# Designing a minibinder for a Mycobacteriales antitoxin domain protein

A phenylalanine ringed by leucines and valines marks a mostly helical site on the target, the antitoxin Xre/MbcA/ParS-like toxin-binding domain-containing protein from Mycobacteriales.

Target sequence: MAAQLVPAEGAAQEIVDDGSVADDLKAVVDAMVESVFAQHADAINTTDRNRRINTRRTAGRTHGLVSVFVDLGVATLSEQQRLELAQDLIGTVTGHDADRREKARAEGRESIFSAFDVLDSKEVSRILAPTSAPARSVAQKRRKAGELIGLPVGKRPDFRYPDFQFDRAQQRVRSLVAHANRRLDVANDPYGAASWWLTPADVLDDRSPLEDLEAGILTEVAIDNVLDDVRRGM

Starting binder, 85 residues: MITIKEIFKEKKEHLSESFFEILKDLLEEEDDELSKDLLRLIFILFNSILKYQGIDVNPEHFNPDDDYIENVLDFIKEWKKVIEE

Modelled complex:
């Protein structure tokens, strides 16, 4: 069982709100370091001992460099300059945190996208309406009805549709897929819904919903149980 | 008020050895996202104090998100200039 790190979220807020931040450059920098660790605490799997050892080593090296930085600040800067530096650091780190979060979200979207074989709108039309001329509206109708995940790609409104969703023999969206997708808010968060299909769930013995769907053992009750479990994990 | 160069000159054996040794050790951590984020913070800290010495440093040049090894080496090279020149 991983030791859960105490969230440092409030520590960064407290230091920003405290009018004495400038007199304690070390406290500001320590709070910024703890904020970085807090952003990674939940992502680190405690079953990977090598990652835990590397994290401790990196933390020690970081604290060493922070100590050098603080010593330089005390030795080379006036009290007013340390105040200015502390304020500048808070502003700079806040800007970099926003950029880093957007980059992580984009990388997360690419990872999800790469996990599927995908179809364009015309390919979907050929499955769902094979006797008609291919039309983008066939897929769009199912996407807007909440039945079908369409991943937005590139320039709007290009969409790619994970292939697992279709029953080619029956020329339709699989009924289990449509059932789950309606409850996943796929129109507003298609990458989150796709991630749900890929994510191992405790109630499925650490199999993903997609694995069970493709094995032919997924049921509506199992889908509902996975979705109910998300409420507790909030 | 004394400069960063003067501080390192007076304490060079202890401070310089720790500083560069730790930076060289970080070259070995290039695959870890936590290490990259901590190094980004370290670059921000050390680049921000340089402005009080009148040294203009390009923050993009020290971004570890791409070419991690090159960016750490460039940071070390720039700081060697600050300390030794």
């Amino acid at each position: 069982m991983a030791a859960q790190l105490v969230p440092a979220e409030g520590a960064a807020q407290e230091i920003v709100d405290d009018g004495s931040v400038a007199d304690d450059l070390k406290a500001v920098v320590d709070a910024m370091v703890e904020s970085v660790f807090a952003q990674h605490a939940d992502a680190i799997n405690t079953t990977d001992r090598n990652r835990r050892i590397n994290t401790r080593r990196t933390a020690g090296r970081t604290h060493g460099l922070v100590s050098v930085f603080v010593d330089l600040g005390v030795a080379t800067l006036s009290e007013q300059q340390r105040l200015e530096l502390a304020q500048d650091l808070i502003g700079t780190v806040t800007g970099h945190d926003a950029d880093r979060r957007e980059k992580a979200r984009a990388e997360g979207r690419e990872s999800i996208f790469s996990a599927f074989d995908v179809l364009d709108s015309k390919e979907v039309s050929r499955i769902l309406a094979p006797t008609s001329a291919p039309a983008r509206s066939v897929a769009q109708k199912r996407r807007k009805a909440g039945e079908l995940i369409g991943l937005p790609v590139g320039k709007r409104p290009d969409f790619r549709y994970p292939d697992f969703q279709f029953d080619r023999a029956q020329q339709r969206v699989r009924s289990l897929v449509a059932h789950a997708n309606r409850r996943l808010d796929v129109a507003n968060d298609p990458y989150g819904a796709a991630s749900w299909w890929l994510t191992p769930a405790d109630v499925l013995d650490d199999r993903s919903p997609l694995e069970d769907l493709e094995a032919g053992i997924l049921t509506e009750v199992a889908i509902d149980n996975v979705l109910d479990d998300v409420r507790r994990g909030m | 008020m004394i400069t960063i160069k003067e501080i390192f000159k007076e304490k060079k054996e202890h401070l310089s050895e720790s500083f560069f040794e730790i930076l060289k050790d970080l070259l070995e951590e290039e695959d870890d996202e936590l290490s990259k984020d901590l190094l980004r913070l370290i670059f921000i800290l050390f680049n921000s104090i340089l402005k009080y010495q009148g040294i203009d440093v390009n923050p993009e040049h020290f971004n570890p998100d791409d070419d991690y090894i090159e960016n750490v080496l460039d940071f070390i090279k720039e700081w060697k200039k600050v300390i030794e020149e």

That phenylalanine is target F69. The binder lays its first two helices across the surrounding nonpolar patch and reaches polar target residues such as H40, R61 and D88. Every structure here is predicted, and every binding outcome is inferred from those structures rather than measured. Each mutant is made from the current lead, the best design so far, and compared with it.

## Y52->A

Pick the right word for the Y52->A mutant's predicted binding: stronger or weaker?

Prediction: Weaker.

On binder helix 2, Y52 rests against target L77, Q81 and L85 and hydrogen-bonds to the L85 backbone. Alanine keeps L77 and makes a backbone hydrogen bond to Q81, but gives up L85. The salt bridge from binder K51 to target D88 also goes. A methyl group probably covers too little of this surface.

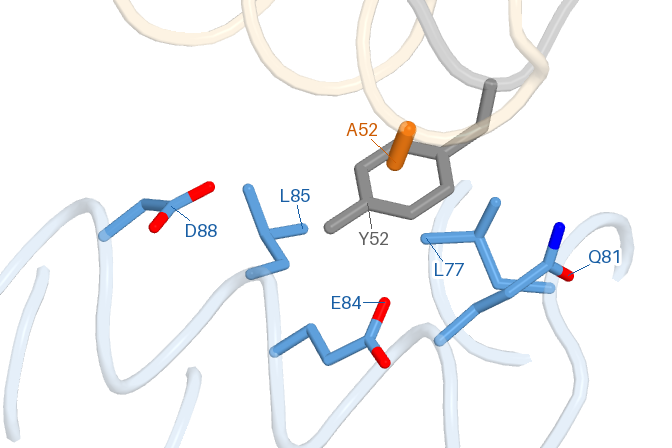
Y52->A, with the old side chain in gray, the new one in orange and target L77, Q81, E84, L85 and D88 in blue. Dashes in these pictures mark polar contacts in a single prediction; the description keeps to bonds found in a majority of the models.

## Y52->K

Relative to the current lead, is Y52->K modelled as a tighter or a looser binder?

Prediction: Looser.

Lysine forms salt bridges with target E84 and D88 and still touches L85, but loses L77, Q81 and the backbone hydrogen bond. Together with the alanine result, this suggests that tyrosine's broad ring and hydrogen bond are worth more here than added charge pairs.

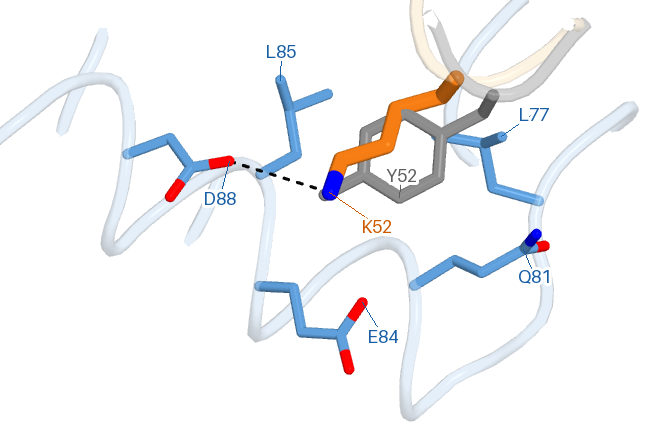
Y52->K beside target L77, Q81, E84, L85 and D88.

## F8->Y

Is F8->Y a predicted improvement over the current lead?

Prediction: No, it's a step backward.

F8, on binder helix 1, leans on target L72, whereas tyrosine finds no lasting contact. Binder F46 also loses target L65, and binder I49 loses target L85. The added hydroxyl may be hard to accommodate beside a leucine, which offers it no hydrogen bond through its side chain.

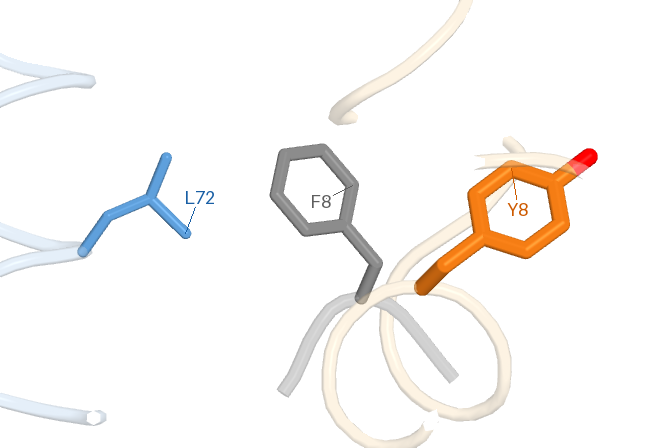
F8->Y beside target L72.

## I42->V

True or false: I42->V is expected to bind less tightly than the current lead.

Prediction: True, it binds less tightly.

Either side chain reaches target L65 from binder helix 2, but valine is a carbon smaller. Binder F46 loses its own contact with L65, and polar links to target R57 and T58 disappear. The extra carbon may help seat the neighboring side chains.

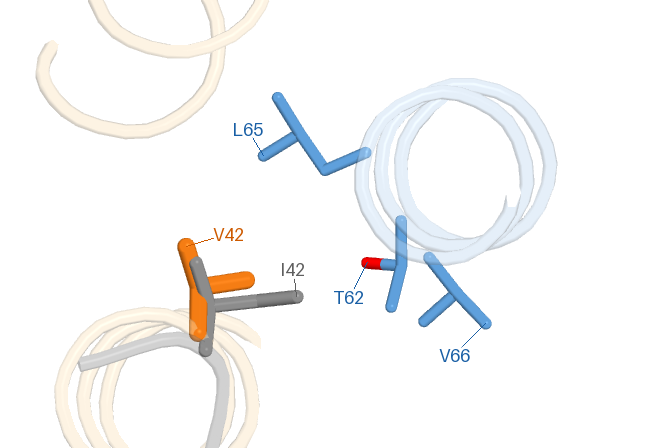
I42->V near target T62, L65 and V66.

## L23->Y

Stronger or weaker: which describes the computed binding of L23->Y?

Prediction: Weaker.

L23 on binder helix 1 only grazes target L65, and tyrosine makes no consistent contact. Binder K11 gains a salt bridge to target D71, but helix 1 loses packing against target R61, G64 and A75. The bulky ring may act indirectly, by shifting the helix.

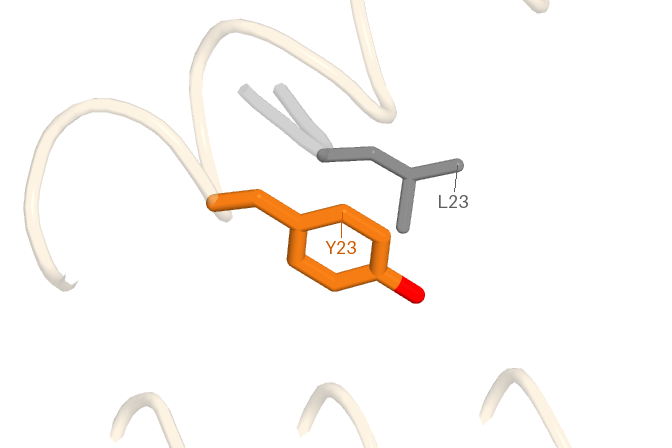
L23->Y, with the old binder overlaid on the new pose and no target residue near enough to draw.

## I49->Q

Does the model make I49->Q a tighter or a looser binder than the current lead?

Prediction: Looser.

I49 on binder helix 2 nestles among target F69, L72, L77 and L85. Glutamine keeps all but L77, yet it places a polar amide in oily surroundings. The cost of stripping water from that amide is a likely reason for the decline.

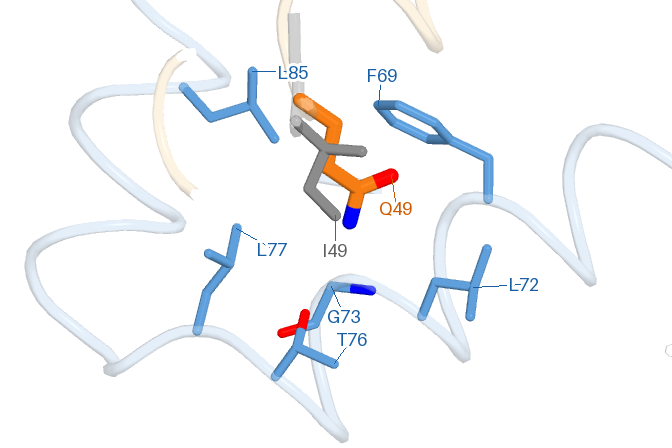
I49->Q among target F69, L72, L77 and L85.

## L34->P

Does L34->P improve on the current lead's predicted binding?

Prediction: No, it's a large step backward.

L34, early in binder helix 2, lies against target F37 and H40. The mutant cannot be placed reliably on the target, so its contacts are unknown. Proline lacks both leucine's reach and a backbone NH, so it may sacrifice packing and distort the helix.

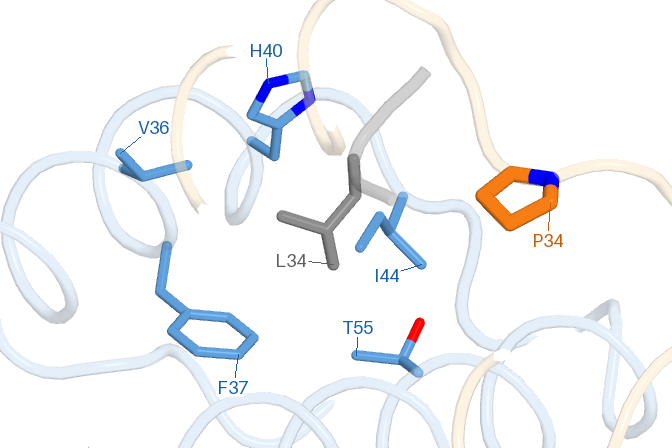
L34->P overlaid on the earlier design's pose, near target V36, F37 and H40.

## F46->A

True or false: F46->A is predicted to hold the target less tightly than the current lead does.

Prediction: True, far less tightly.

From binder helix 2, F46 spans target L65, V68, F69 and L72. With alanine, no dependable binding arrangement emerges. Removing the ring probably leaves a cavity in the middle of the nonpolar interface.

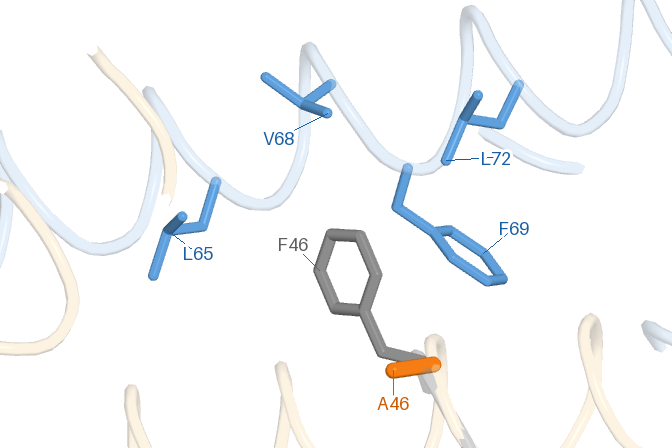
F46->A overlaid on the earlier design's pose, with target L65, V68, F69 and L72.

## D37->R

Which word fits the modelled binding of D37->R: stronger or weaker?

Prediction: Weaker, by a wide margin.

D37 on binder helix 2 hydrogen-bonds to target H40 and forms a salt bridge with target R100. The mutant's placement is too uncertain to assign contacts. A long, positive arginine would plausibly repel R100 and crowd the space that aspartate fits.

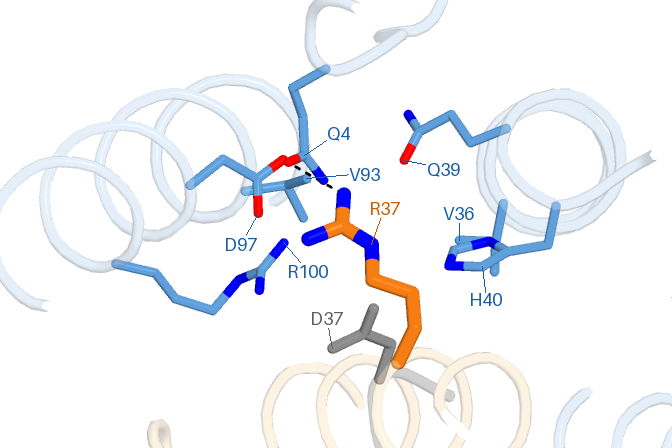
D37->R near target V36, H40, D97 and R100.

## L45->I

Next to the current lead, is L45->I expected to be a tighter or a looser binder?

Prediction: Much looser.

L45 on binder helix 2 reaches target V29, F69 and L89. Isoleucine has the same atoms, yet the mutant yields no trustworthy pose. It branches closer to the backbone, so the pocket apparently selects for shape as well as nonpolar character. The starting design is still the current lead.

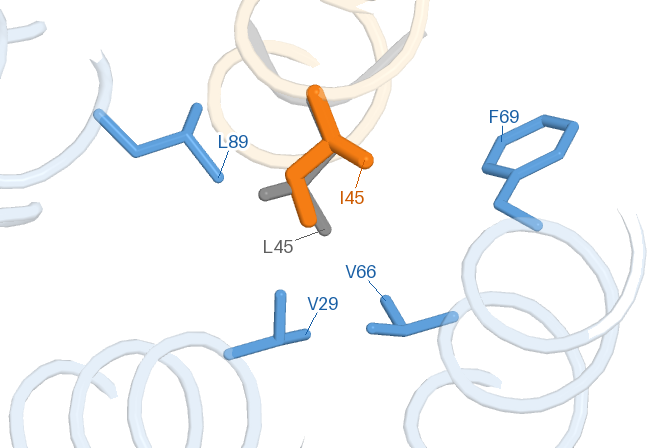
L45->I among target V29, V66, F69 and L89.

## I7->A

Is I7->A an improvement over the current lead in computed binding?

Prediction: Yes, an improvement.

I7 on binder helix 1 presses on target A75, while alanine only brushes target L72, A75 and T76. Binder I2 gains a backbone-to-backbone hydrogen bond with A75, suggesting that the smaller side chain lets the binder's N-terminus settle closer. This mutant becomes the current lead, and I7->A is carried forward.

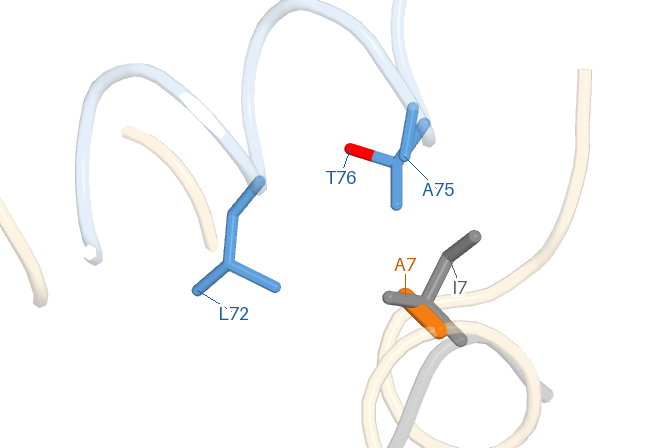
I7->A beside target L72, A75 and T76.

## F46->L

True or false: F46->L is modelled to bind less tightly than the current lead.

Prediction: True, and the loss is large.

Of the target patch that binder F46 covers, leucine retains only a glancing touch on F69. Binder E29 also loses its polar links to target T58 and R61. Since alanine and leucine both fare badly, this position seems to need the size and flat face of the ring.

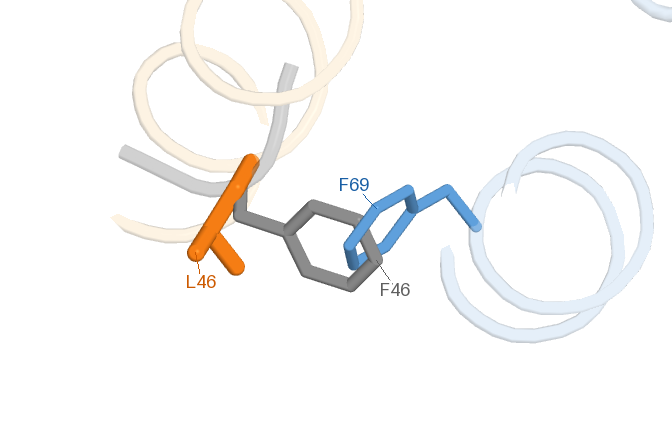
F46->L beside target F69, with the old binder overlaid on the new pose.

## L41->I

Pick the word for the expected binding of L41->I: stronger or weaker?

Prediction: Weaker.

On binder helix 2, both residues meet target M32 and V33, so the local contacts do not explain the result. Elsewhere, binder helix 1 gains contacts with target L65, V68 and F69, while binder D25 and E29 lose interactions with target R61. Branching near the backbone may nudge the whole binder.

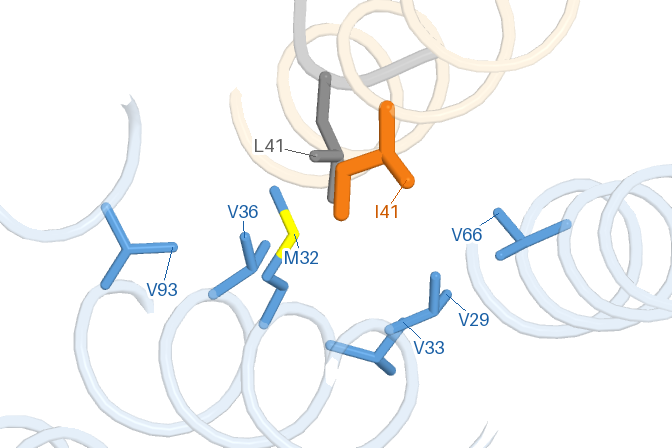
L41->I near target V29, M32, V33 and V36.

## S18->K

Relative to the current lead, is S18->K predicted to be a tighter or a looser binder?

Prediction: Tighter.

S18 on binder helix 1 has no stable partner on the target. Lysine hydrogen-bonds to target S67 and lies against V68, probably because its long carbon stem and polar tip can reach both. Binder D25 also gains a backbone hydrogen bond, and binder E28 a salt bridge, with target R61. S18->K joins I7->A in the current lead.

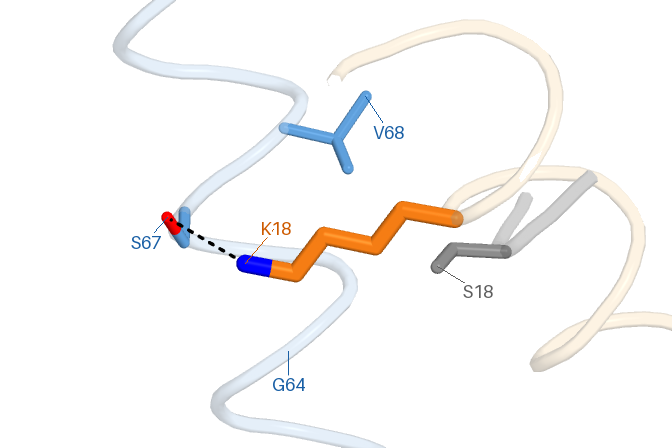
S18->K beside target G64, S67 and V68.

## L15->V

Does L15->V improve modelled binding over the current lead?

Prediction: No, it's a step backward.

L15 on binder helix 1 sits against target V68, which valine hardly reaches. Binder K18 loses its packing on V68 too, and binder D25 and L26 lose interactions with target R61. Valine seems too short to keep this stretch snug.

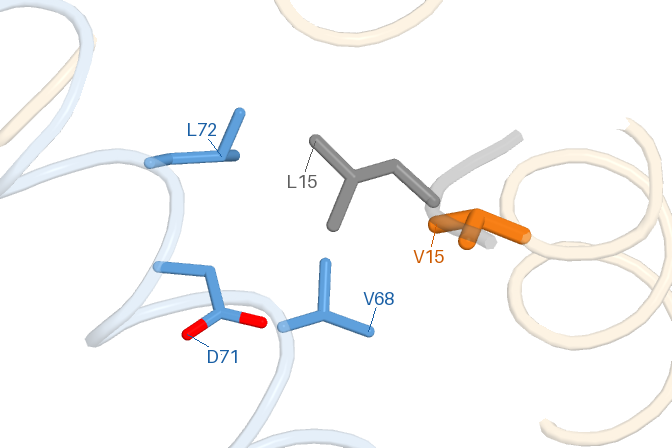
L15->V near target V68, D71 and L72.

## R40->W

True or false: R40->W is computed to bind less tightly than the current lead.

Prediction: False; binding is roughly equal.

R40 on binder helix 2 both touches and hydrogen-bonds to target H96. Tryptophan gives up the hydrogen bond but rests on target V93 as well as H96. The exchange appears to balance out, and the mutation is not kept.

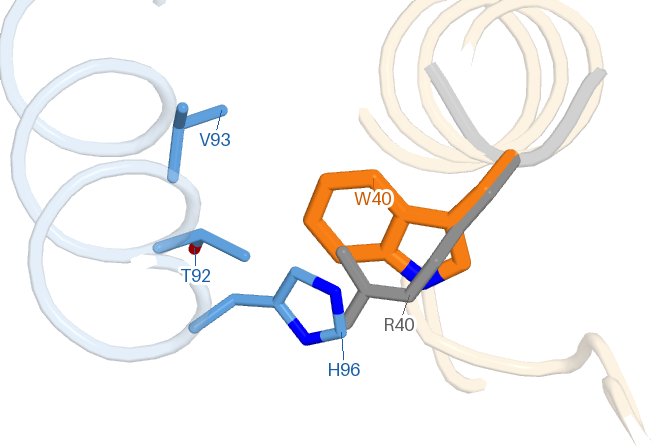
R40->W beside target T92, V93 and H96.

## The final design: I7->A + S18->K

The best design overall carries I7->A + S18->K. It is predicted to bind far better than the start, and its interface is modelled with confidence.

Final sequence: MITIKEAFKEKKEHLSEKFFEILKDLLEEEDDELSKDLLRLIFILFNSILKYQGIDVNPEHFNPDDDYIENVLDFIKEWKKVIEE

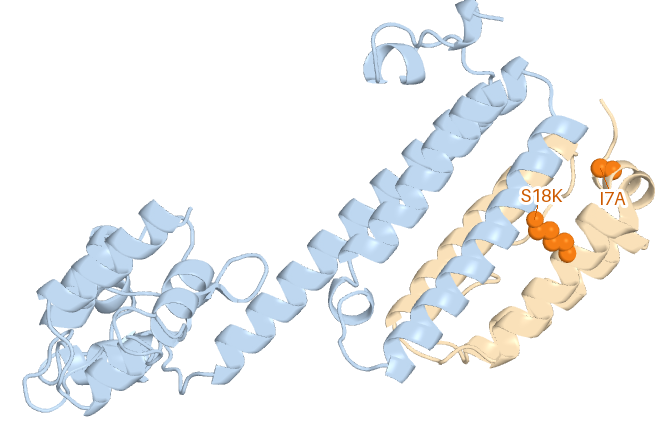
The final complex, with the target in pale blue, the binder in pale orange and the side chains from I7->A + S18->K as orange spheres.

## What this target wants from a binder

The predictions favor a closely fitted nonpolar face on binder helix 2. It has phenylalanine at 46 for the patch around target F69, leucines at 34, 41 and 45, and isoleucines at 42 and 49. Flanking that core, they favor aspartate at binder position 37 facing target H40, and tyrosine at 52 for packing and a hydrogen bond to the target backbone.

On binder helix 1, they favor keeping F8, L15 and L23, with a small alanine at 7 near target A75 and a long lysine at 18 reaching target S67 and V68. Binder position 40 accepts arginine or tryptophan about equally.

The predictions argue against shrinking core side chains, adding polar groups at binder positions 8 or 49, and placing tyrosine at 23, proline at 34 or arginine at 37. Even exchanging leucine for isoleucine at 41 or 45 lowers modelled binding, so a chemically similar side chain is no guarantee of a similar fit.